Q: The target is a DNA transposition protein from Acetobacteraceae, possibly just one domain of it.

Target sequence: MTRTIKASGQASLFDWQPPEAVVEFDPFVIRANSFSGRLSRAISIALDTSSSSRAEIADRMGRHMGRTISVNVLNAYASVAREDHQISVPRFDALVAATGDRRLLEFVARDHGWAVIDRHYLPCVELAAMAEHRAALGRRERELRASVRRGMR

Starting minibinder: SKIKKELKKVQKEENEIVESGGNNEKELEKVQKKLMKVVKEAKNSHQAAIEVSIQIKAQYEFAREQAKKGKNAKLFRILERYEEKAMDELLGLN

Backbone model:
Amino acid sequence: MTRTIKASGQASLFDWQPPEAVVEFDPFVIRANSFSGRLSRAISIALDTSSSSRAEIADRMGRHMGRTISVNVLNAYASVAREDHQISVPRFDALVAATGDRRLLEFVARDHGWAVIDRHYLPCVELAAMAEHRAALGRRERELRASVRRGMR
Amino acid sequence: SKIKKELKKVQKEENEIVESGGNNEKELEKVQKKLMKVVKEAKNSHQAAIEVSIQIKAQYEFAREQAKKGKNAKLFRILERYEEKAMDELLGLN
Repeated sequence: MTRTIKASGQASLFDWQPPEAVVEFDPFVIRANSFSGRLSRAISIALDTSSSSRAEIADRMGRHMGRTISVNVLNAYASVAREDHQISVPRFDALVAATGDRRLLEFVARDHGWAVIDRHYLPCVELAAMAEHRAALGRRERELRASVRRGMR
Repeated sequence: SKIKKELKKVQKEENEIVESGGNNEKELEKVQKKLMKVVKEAKNSHQAAIEVSIQIKAQYEFAREQAKKGKNAKLFRILERYEEKAMDELLGLN
């Protein structure tokens, strides 16, 4: 991706991209025979696509948790070769915080039938649900009015 | 999806006009008409309505901030009206 950053503190409208409601890893690139394998691939991609180095990410994870996280340990989590190096939930949370990569949370949520969205857009989801409910009520009202007319005959 | 691709095209067009200062109001109105066509198609699907509403909100928030930084009050108000019209149509809020 070519950097086209304008003056400090401002983004160009030409660089702006519409947000995706849900962002996820390409299922093909994280494909593996086990959850552990898919998770290791997902972590590897999150680290490789980050603007931060693995050393920087490990440092942020450590600051988040209040204990040291080595780059070697982080590399182990990203390795599909070792199922015995599974990341703990607290360290996974620290990784999400350190990378800001919402795809890591979506990875877990998708198999449960849920999706991760930015809370800033939650009102849009709520309004769409209300609009659908209003439409359903309108259809029911029209059906009832028709029934009343038939009964008055 | 086809609706997302059409929306991105319309949004890019609108952003280009906004970045130029919004001096071409006729072109901005043409882009709004294109947006309304996308909105009318998207309102037929609950999932599409959600996705499009998020993208509309995000785009107009960014565009209005640019108009505010440029001290272009007229453009800011036009963008407010365009967002409101699109959201009302998309979500049936009229």

A: All structures and binding outcomes here are computational estimates, and none has been measured.

Q: What does the swap A58K do to the binder?

A: Predicted affinity falls sharply. Binder Ala58, in helix 3, sits against the target's Trp16, Pro19 and Tyr121, a largely nonpolar patch that probably lacks room for a long, charged lysine. The variant has no reliable docking position, so the starting design remains the running best.

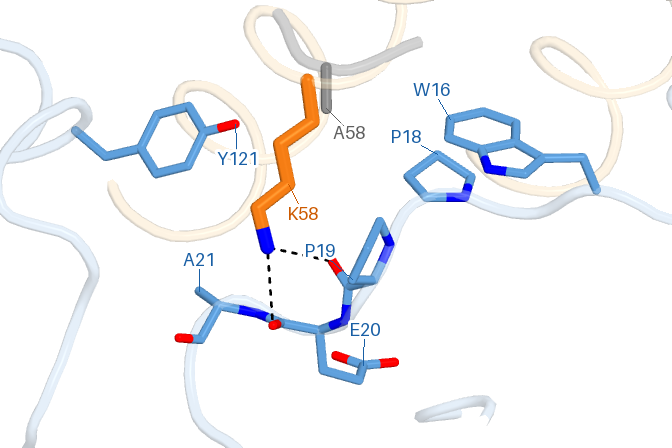
A58K near target Trp16, Pro19 and Tyr121, with the old side chain gray, the new one orange and target residues blue. These views use one predicted model apiece and draw its polar contacts as dashes; the description keeps to bonds found in a majority of the models.

Q: What about A49K, in the same helix?

A: It is predicted to boost binding and becomes the running best. Binder Ala49 has no consistent partner, whereas lysine reaches target Ala131 and forms a salt bridge with Glu132. That added reach and complementary charge seem to outweigh binder Ile50 losing touch with target Ala128.

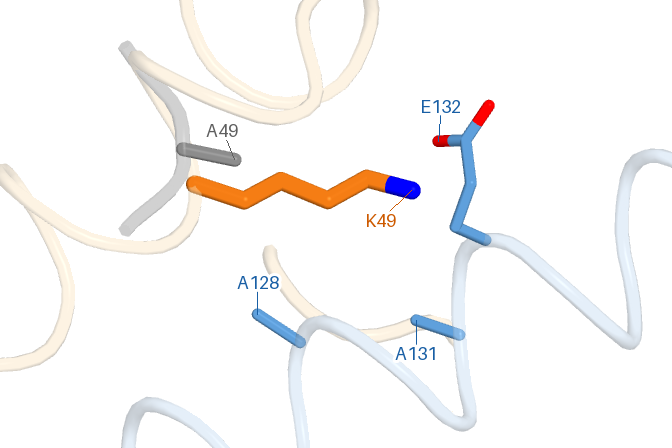
A49K with target Ala128, Ala131 and Glu132.

Q: With Lys49 in place, how does A58Y fare?

A: It ranks far lower and is dropped. The alanine's fit against target Pro19 and Tyr121 gives way to an uncertain binding arrangement. Tyrosine is uncharged, so bulk may be enough to disrupt this site.

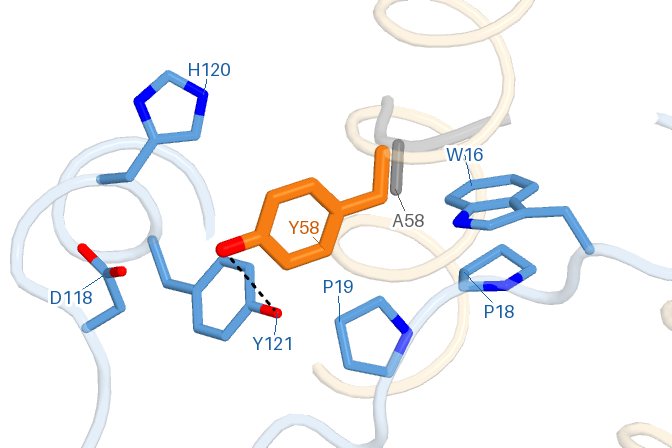
A58Y amid target Trp16, Pro19 and Tyr121.

Q: And Q66S, further along helix 3?

A: Predicted affinity holds about steady, so Gln66 stays. Serine touches target Leu13 just as glutamine does, suggesting that length matters little here. New contacts elsewhere, from binder Lys8 to target Gln17 and binder Gln11 to target Trp16, bring no clear benefit.

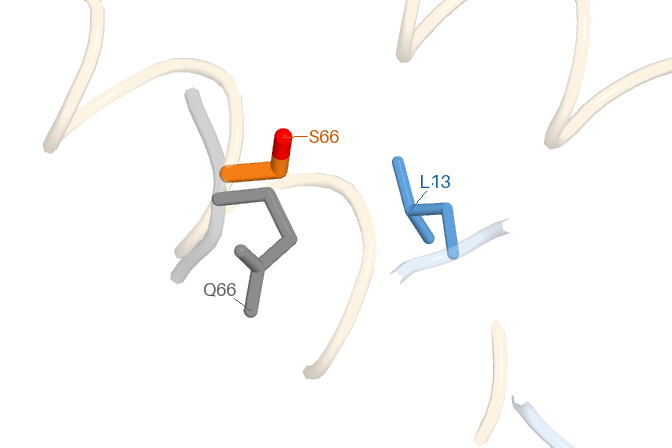
Q66S beside target Leu13.

Q: What happens with Q11Y and Q59W together?

A: The variant ranks about level with the running best, and neither swap is kept. In binder helix 1, Tyr11 retains glutamine's contact with target Pro18 and adds Trp16. Binder Trp59 lies against that same tryptophan, as Gln59 does. Aromatic rings can pack well with both proline and tryptophan, but this pair offers no evident advantage.

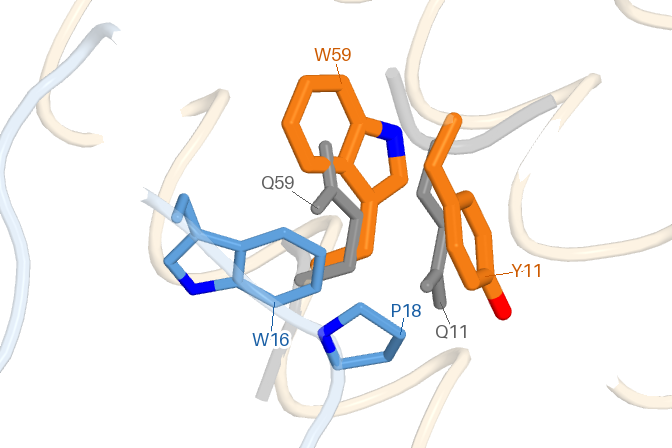
Q11Y and Q59W with target Trp16 and Pro18.

Q: How about E51F with E61P?

A: The pair is predicted to destabilize the complex severely and is discarded. Binder Glu51 has no regular target contact, while Glu61 rests against target His120 and hydrogen-bonds to it. The variant cannot be placed with confidence. Proline cannot make that side-chain bond and tends to break helices, making it the likelier cause, though the swaps are not separated.

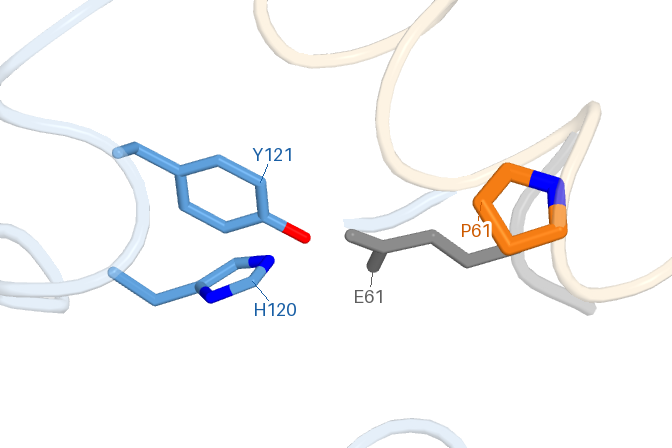
E61P near target His120 and Tyr121.

Q: What comes of E16Q with F62Y?

A: Predicted binding is essentially unchanged, and the running best stands. Binder residue 16 lets go of target Phe14, while Tyr62 keeps phenylalanine's contact with target Trp16 but not Leu13. Binder Ser53 and Ala58 also lose target Cys124 and Pro19, respectively. The contacts don't explain why these losses cost so little.

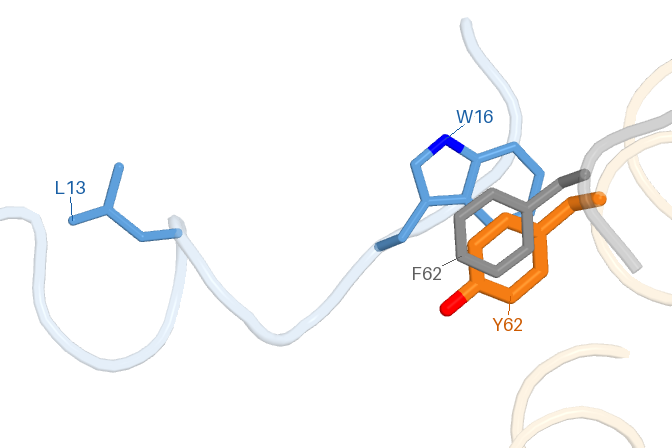
F62Y with target Leu13 and Trp16.

Q: And E51D on its own?

A: The ranking hardly moves, so Glu51 stays. Neither acidic side chain engages the target consistently, which may be why shortening it is tolerated, even though binder Ala58 slips away from target Pro19.

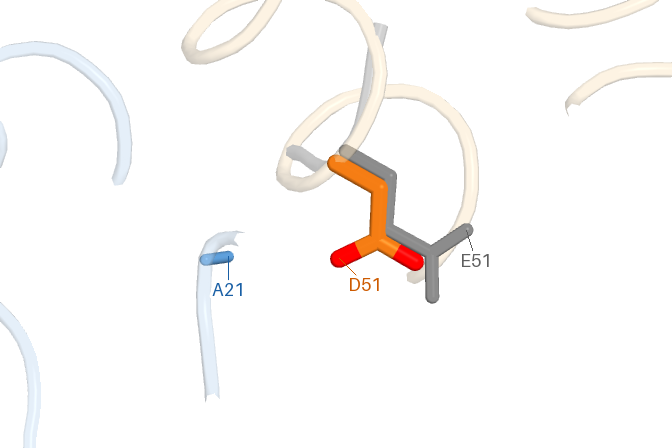
E51D near target Ala21.

Q: What does reversing a charge with E19K do?

A: It leaves predicted affinity much the same and is not adopted. Binder Glu19, in helix 1, lies against target Leu13 and Phe14; lysine keeps only Phe14. Both partners are nonpolar, so the sign of the charge may matter little. Elsewhere, binder Glu51 approaches the like-charged target Glu20, and binder His46 and Ala58 lose target Ala129 and Pro19, without apparent penalty.

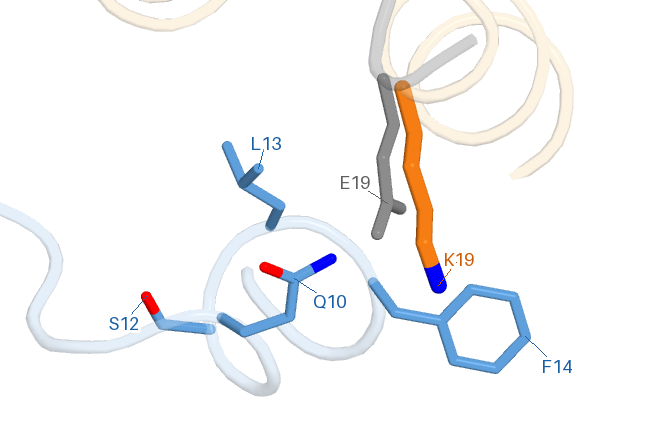
E19K with target Leu13 and Phe14.

Q: How does A58L compare?

A: It is a poorer predicted binder, so Ala58 remains. Leucine keeps target Pro19 and Tyr121 and adds Pro18, but binder Lys57 loses Tyr121 and binder Glu61 no longer packs against target His120. The larger side chain may wedge its neighbors away. The penalty is milder than with lysine or tyrosine, yet every replacement points to limited space.

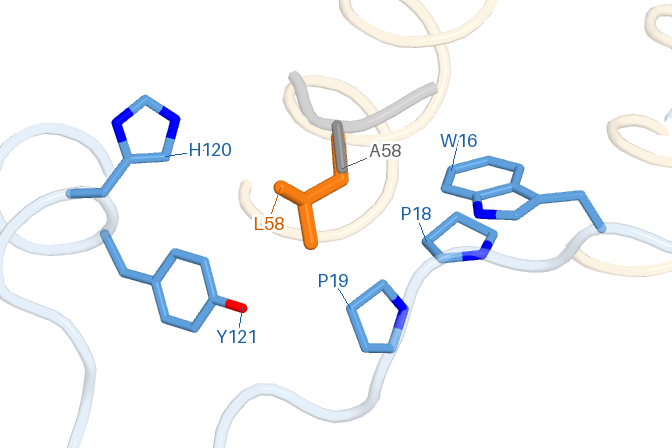
A58L among target Pro18, Pro19, His120 and Tyr121.

Q: What about L91F, in helix 4?

A: Predicted affinity rises, making this the running best. Phenylalanine preserves leucine's packing with target Leu127 and Ala128 and its backbone hydrogen bond to Arg134, and also reaches Cys124. The broad ring plausibly covers this nonpolar helix face better. Binder Lys49 and Ile50 both gain target Ala128, while binder Glu19, His46 and Lys57 lose target Phe14, Ala129 and Cys124, respectively.

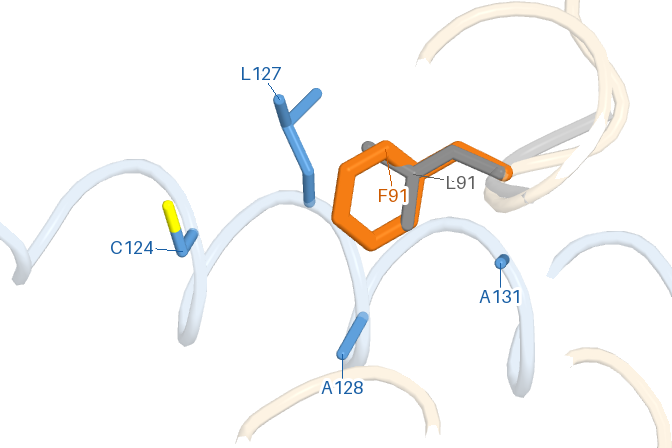
L91F against target Cys124, Leu127 and Ala128.

Q: Building on Phe91, what do Q55M and F62L do?

A: The variant ranks higher, and both swaps carry forward. Binder Met55 meets target Pro18 as glutamine does, but with a less polar side chain. Leu62 retains phenylalanine's partners, target Leu13 and Trp16. Binder Asn15 gains a hydrogen bond to the Leu13 backbone and binder Glu19 regains target Phe14, although Lys49 loses its salt bridge. A better fit around Leu13 may contribute, but neither swap can be credited alone.

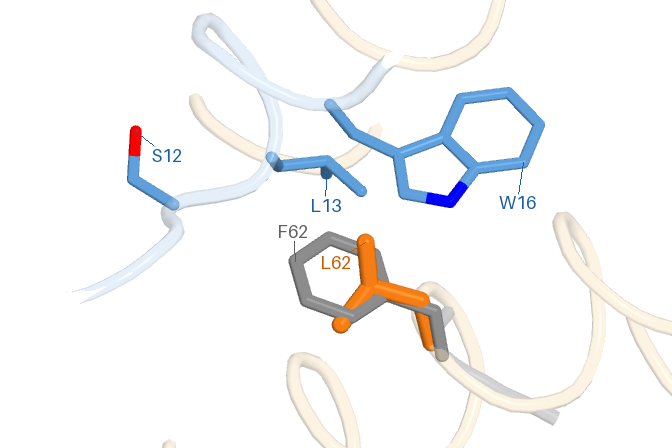
F62L with target Leu13 and Trp16.

Q: From there, what does L62Y do?

A: It is predicted to diminish binding, so Leu62 stays. Tyrosine holds target Trp16 but loses Leu13, as do binder Asn15 and Val18, and the Asn15 hydrogen bond disappears too. The earlier Tyr62 variant also lost Leu13, without a clear penalty. Perhaps the cost is greater now because the running best has a better fit there to lose.

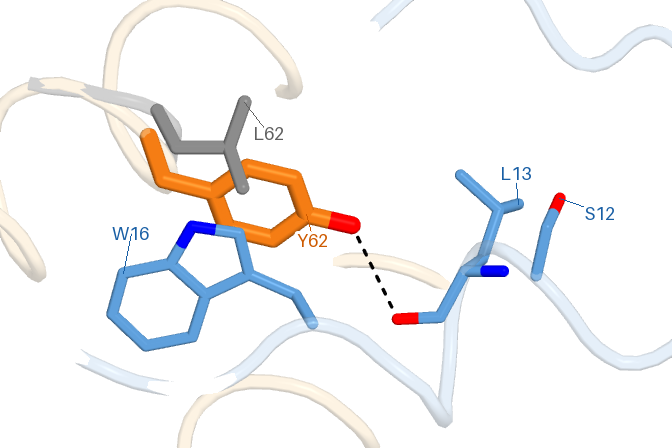
L62Y with target Leu13 and Trp16.

Q: And N15S, in helix 1?

A: This variant ranks lower and is set aside. Binder Asn15 both packs against target Leu13 and hydrogen-bonds to its backbone. Serine, probably too short for that role, touches target Trp16 instead, and binder Val18 also loses Leu13. Salt bridges from binder Lys8 to target Glu20 and binder Lys49 to target Glu132 return but do not compensate.

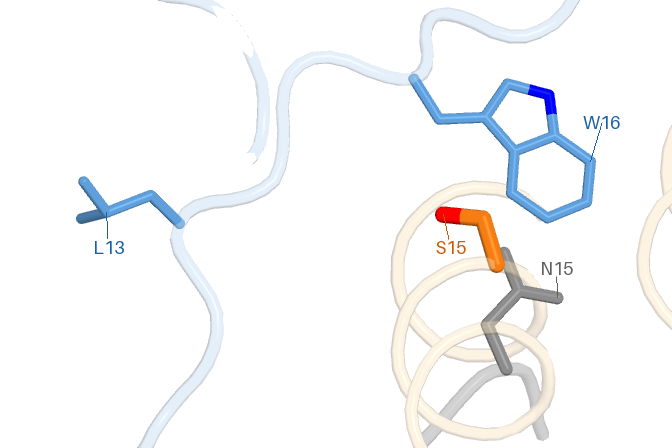
N15S near target Leu13 and Trp16.

Q: What is the effect of K4R?

A: There is no appreciable change in predicted affinity, and Lys4 is retained. Near the start of binder helix 1, its salt bridge with target Glu20 gives way to arginine's hydrogen bonds with the backbone of target Pro18 and Pro19, apparently an even trade.

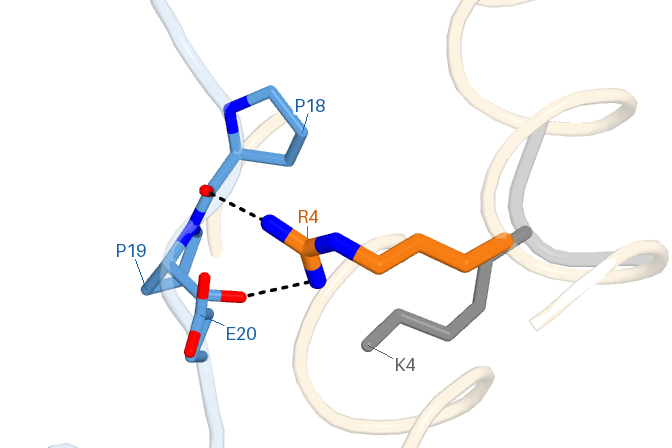
K4R with target Pro18, Pro19 and Glu20.

Q: How does S53V fare?

A: It is a far poorer predicted binder and is rejected. Binder Ser53, in helix 3, lies against target Cys124, while the valine variant has no dependable bound position. Valine branches close to the backbone, so it may crowd a tight contact, and it also lacks serine's hydroxyl.

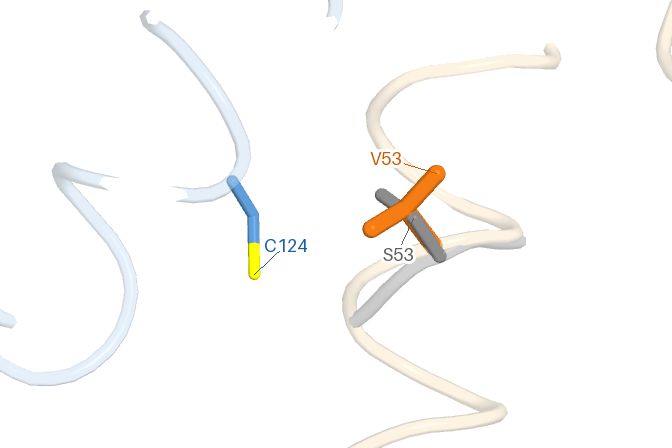
S53V beside target Cys124.

Q: Which design is best overall?

A: The one carrying A49K, Q55M, F62L and L91F, which ranks far above the start and has a confidently predicted interface.

Its sequence: SKIKKELKKVQKEENEIVESGGNNEKELEKVQKKLMKVVKEAKNSHQAKIEVSIMIKAQYELAREQAKKGKNAKLFRILERYEEKAMDELFGLN

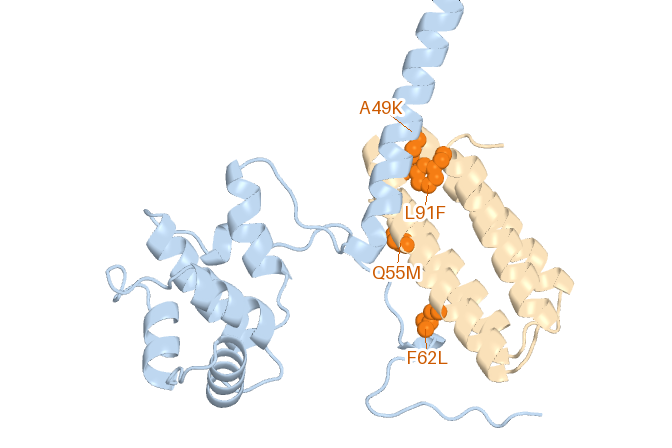
The final complex, with the target pale blue, the binder pale orange and side chains that differ from the start as orange spheres.

Q: What does this target want from a binder?

A: The predictions favor close, largely nonpolar packing on two regions. Along the target's stretch from Leu13 to Ala21, they favor binder Asn15 bonding to the Leu13 backbone, with Val18 and Leu62 around that leucine and Leu62 also meeting Trp16. Met55 lies on target Pro18, though its benefit is seen only together with Leu62.

Along the target helix from His120 to Ala131, they favor an aromatic ring at binder position 91 and a long side chain such as lysine at 49, whose salt bridge is absent from the final design. Binder Ile50, Ile54 and Lys57 also pack here, though they are never varied, and Glu61 hydrogen-bonds to target His120.

Small residues, Ser53 and Ala58, are preferred where binder helix 3 seems to fit most tightly, while the swaps tried at 4, 11, 19, 59 and 66 make little difference. The predictions argue against enlarging 53 or 58, shortening Asn15, replacing Leu62 with tyrosine and, less certainly, putting proline into helix 3.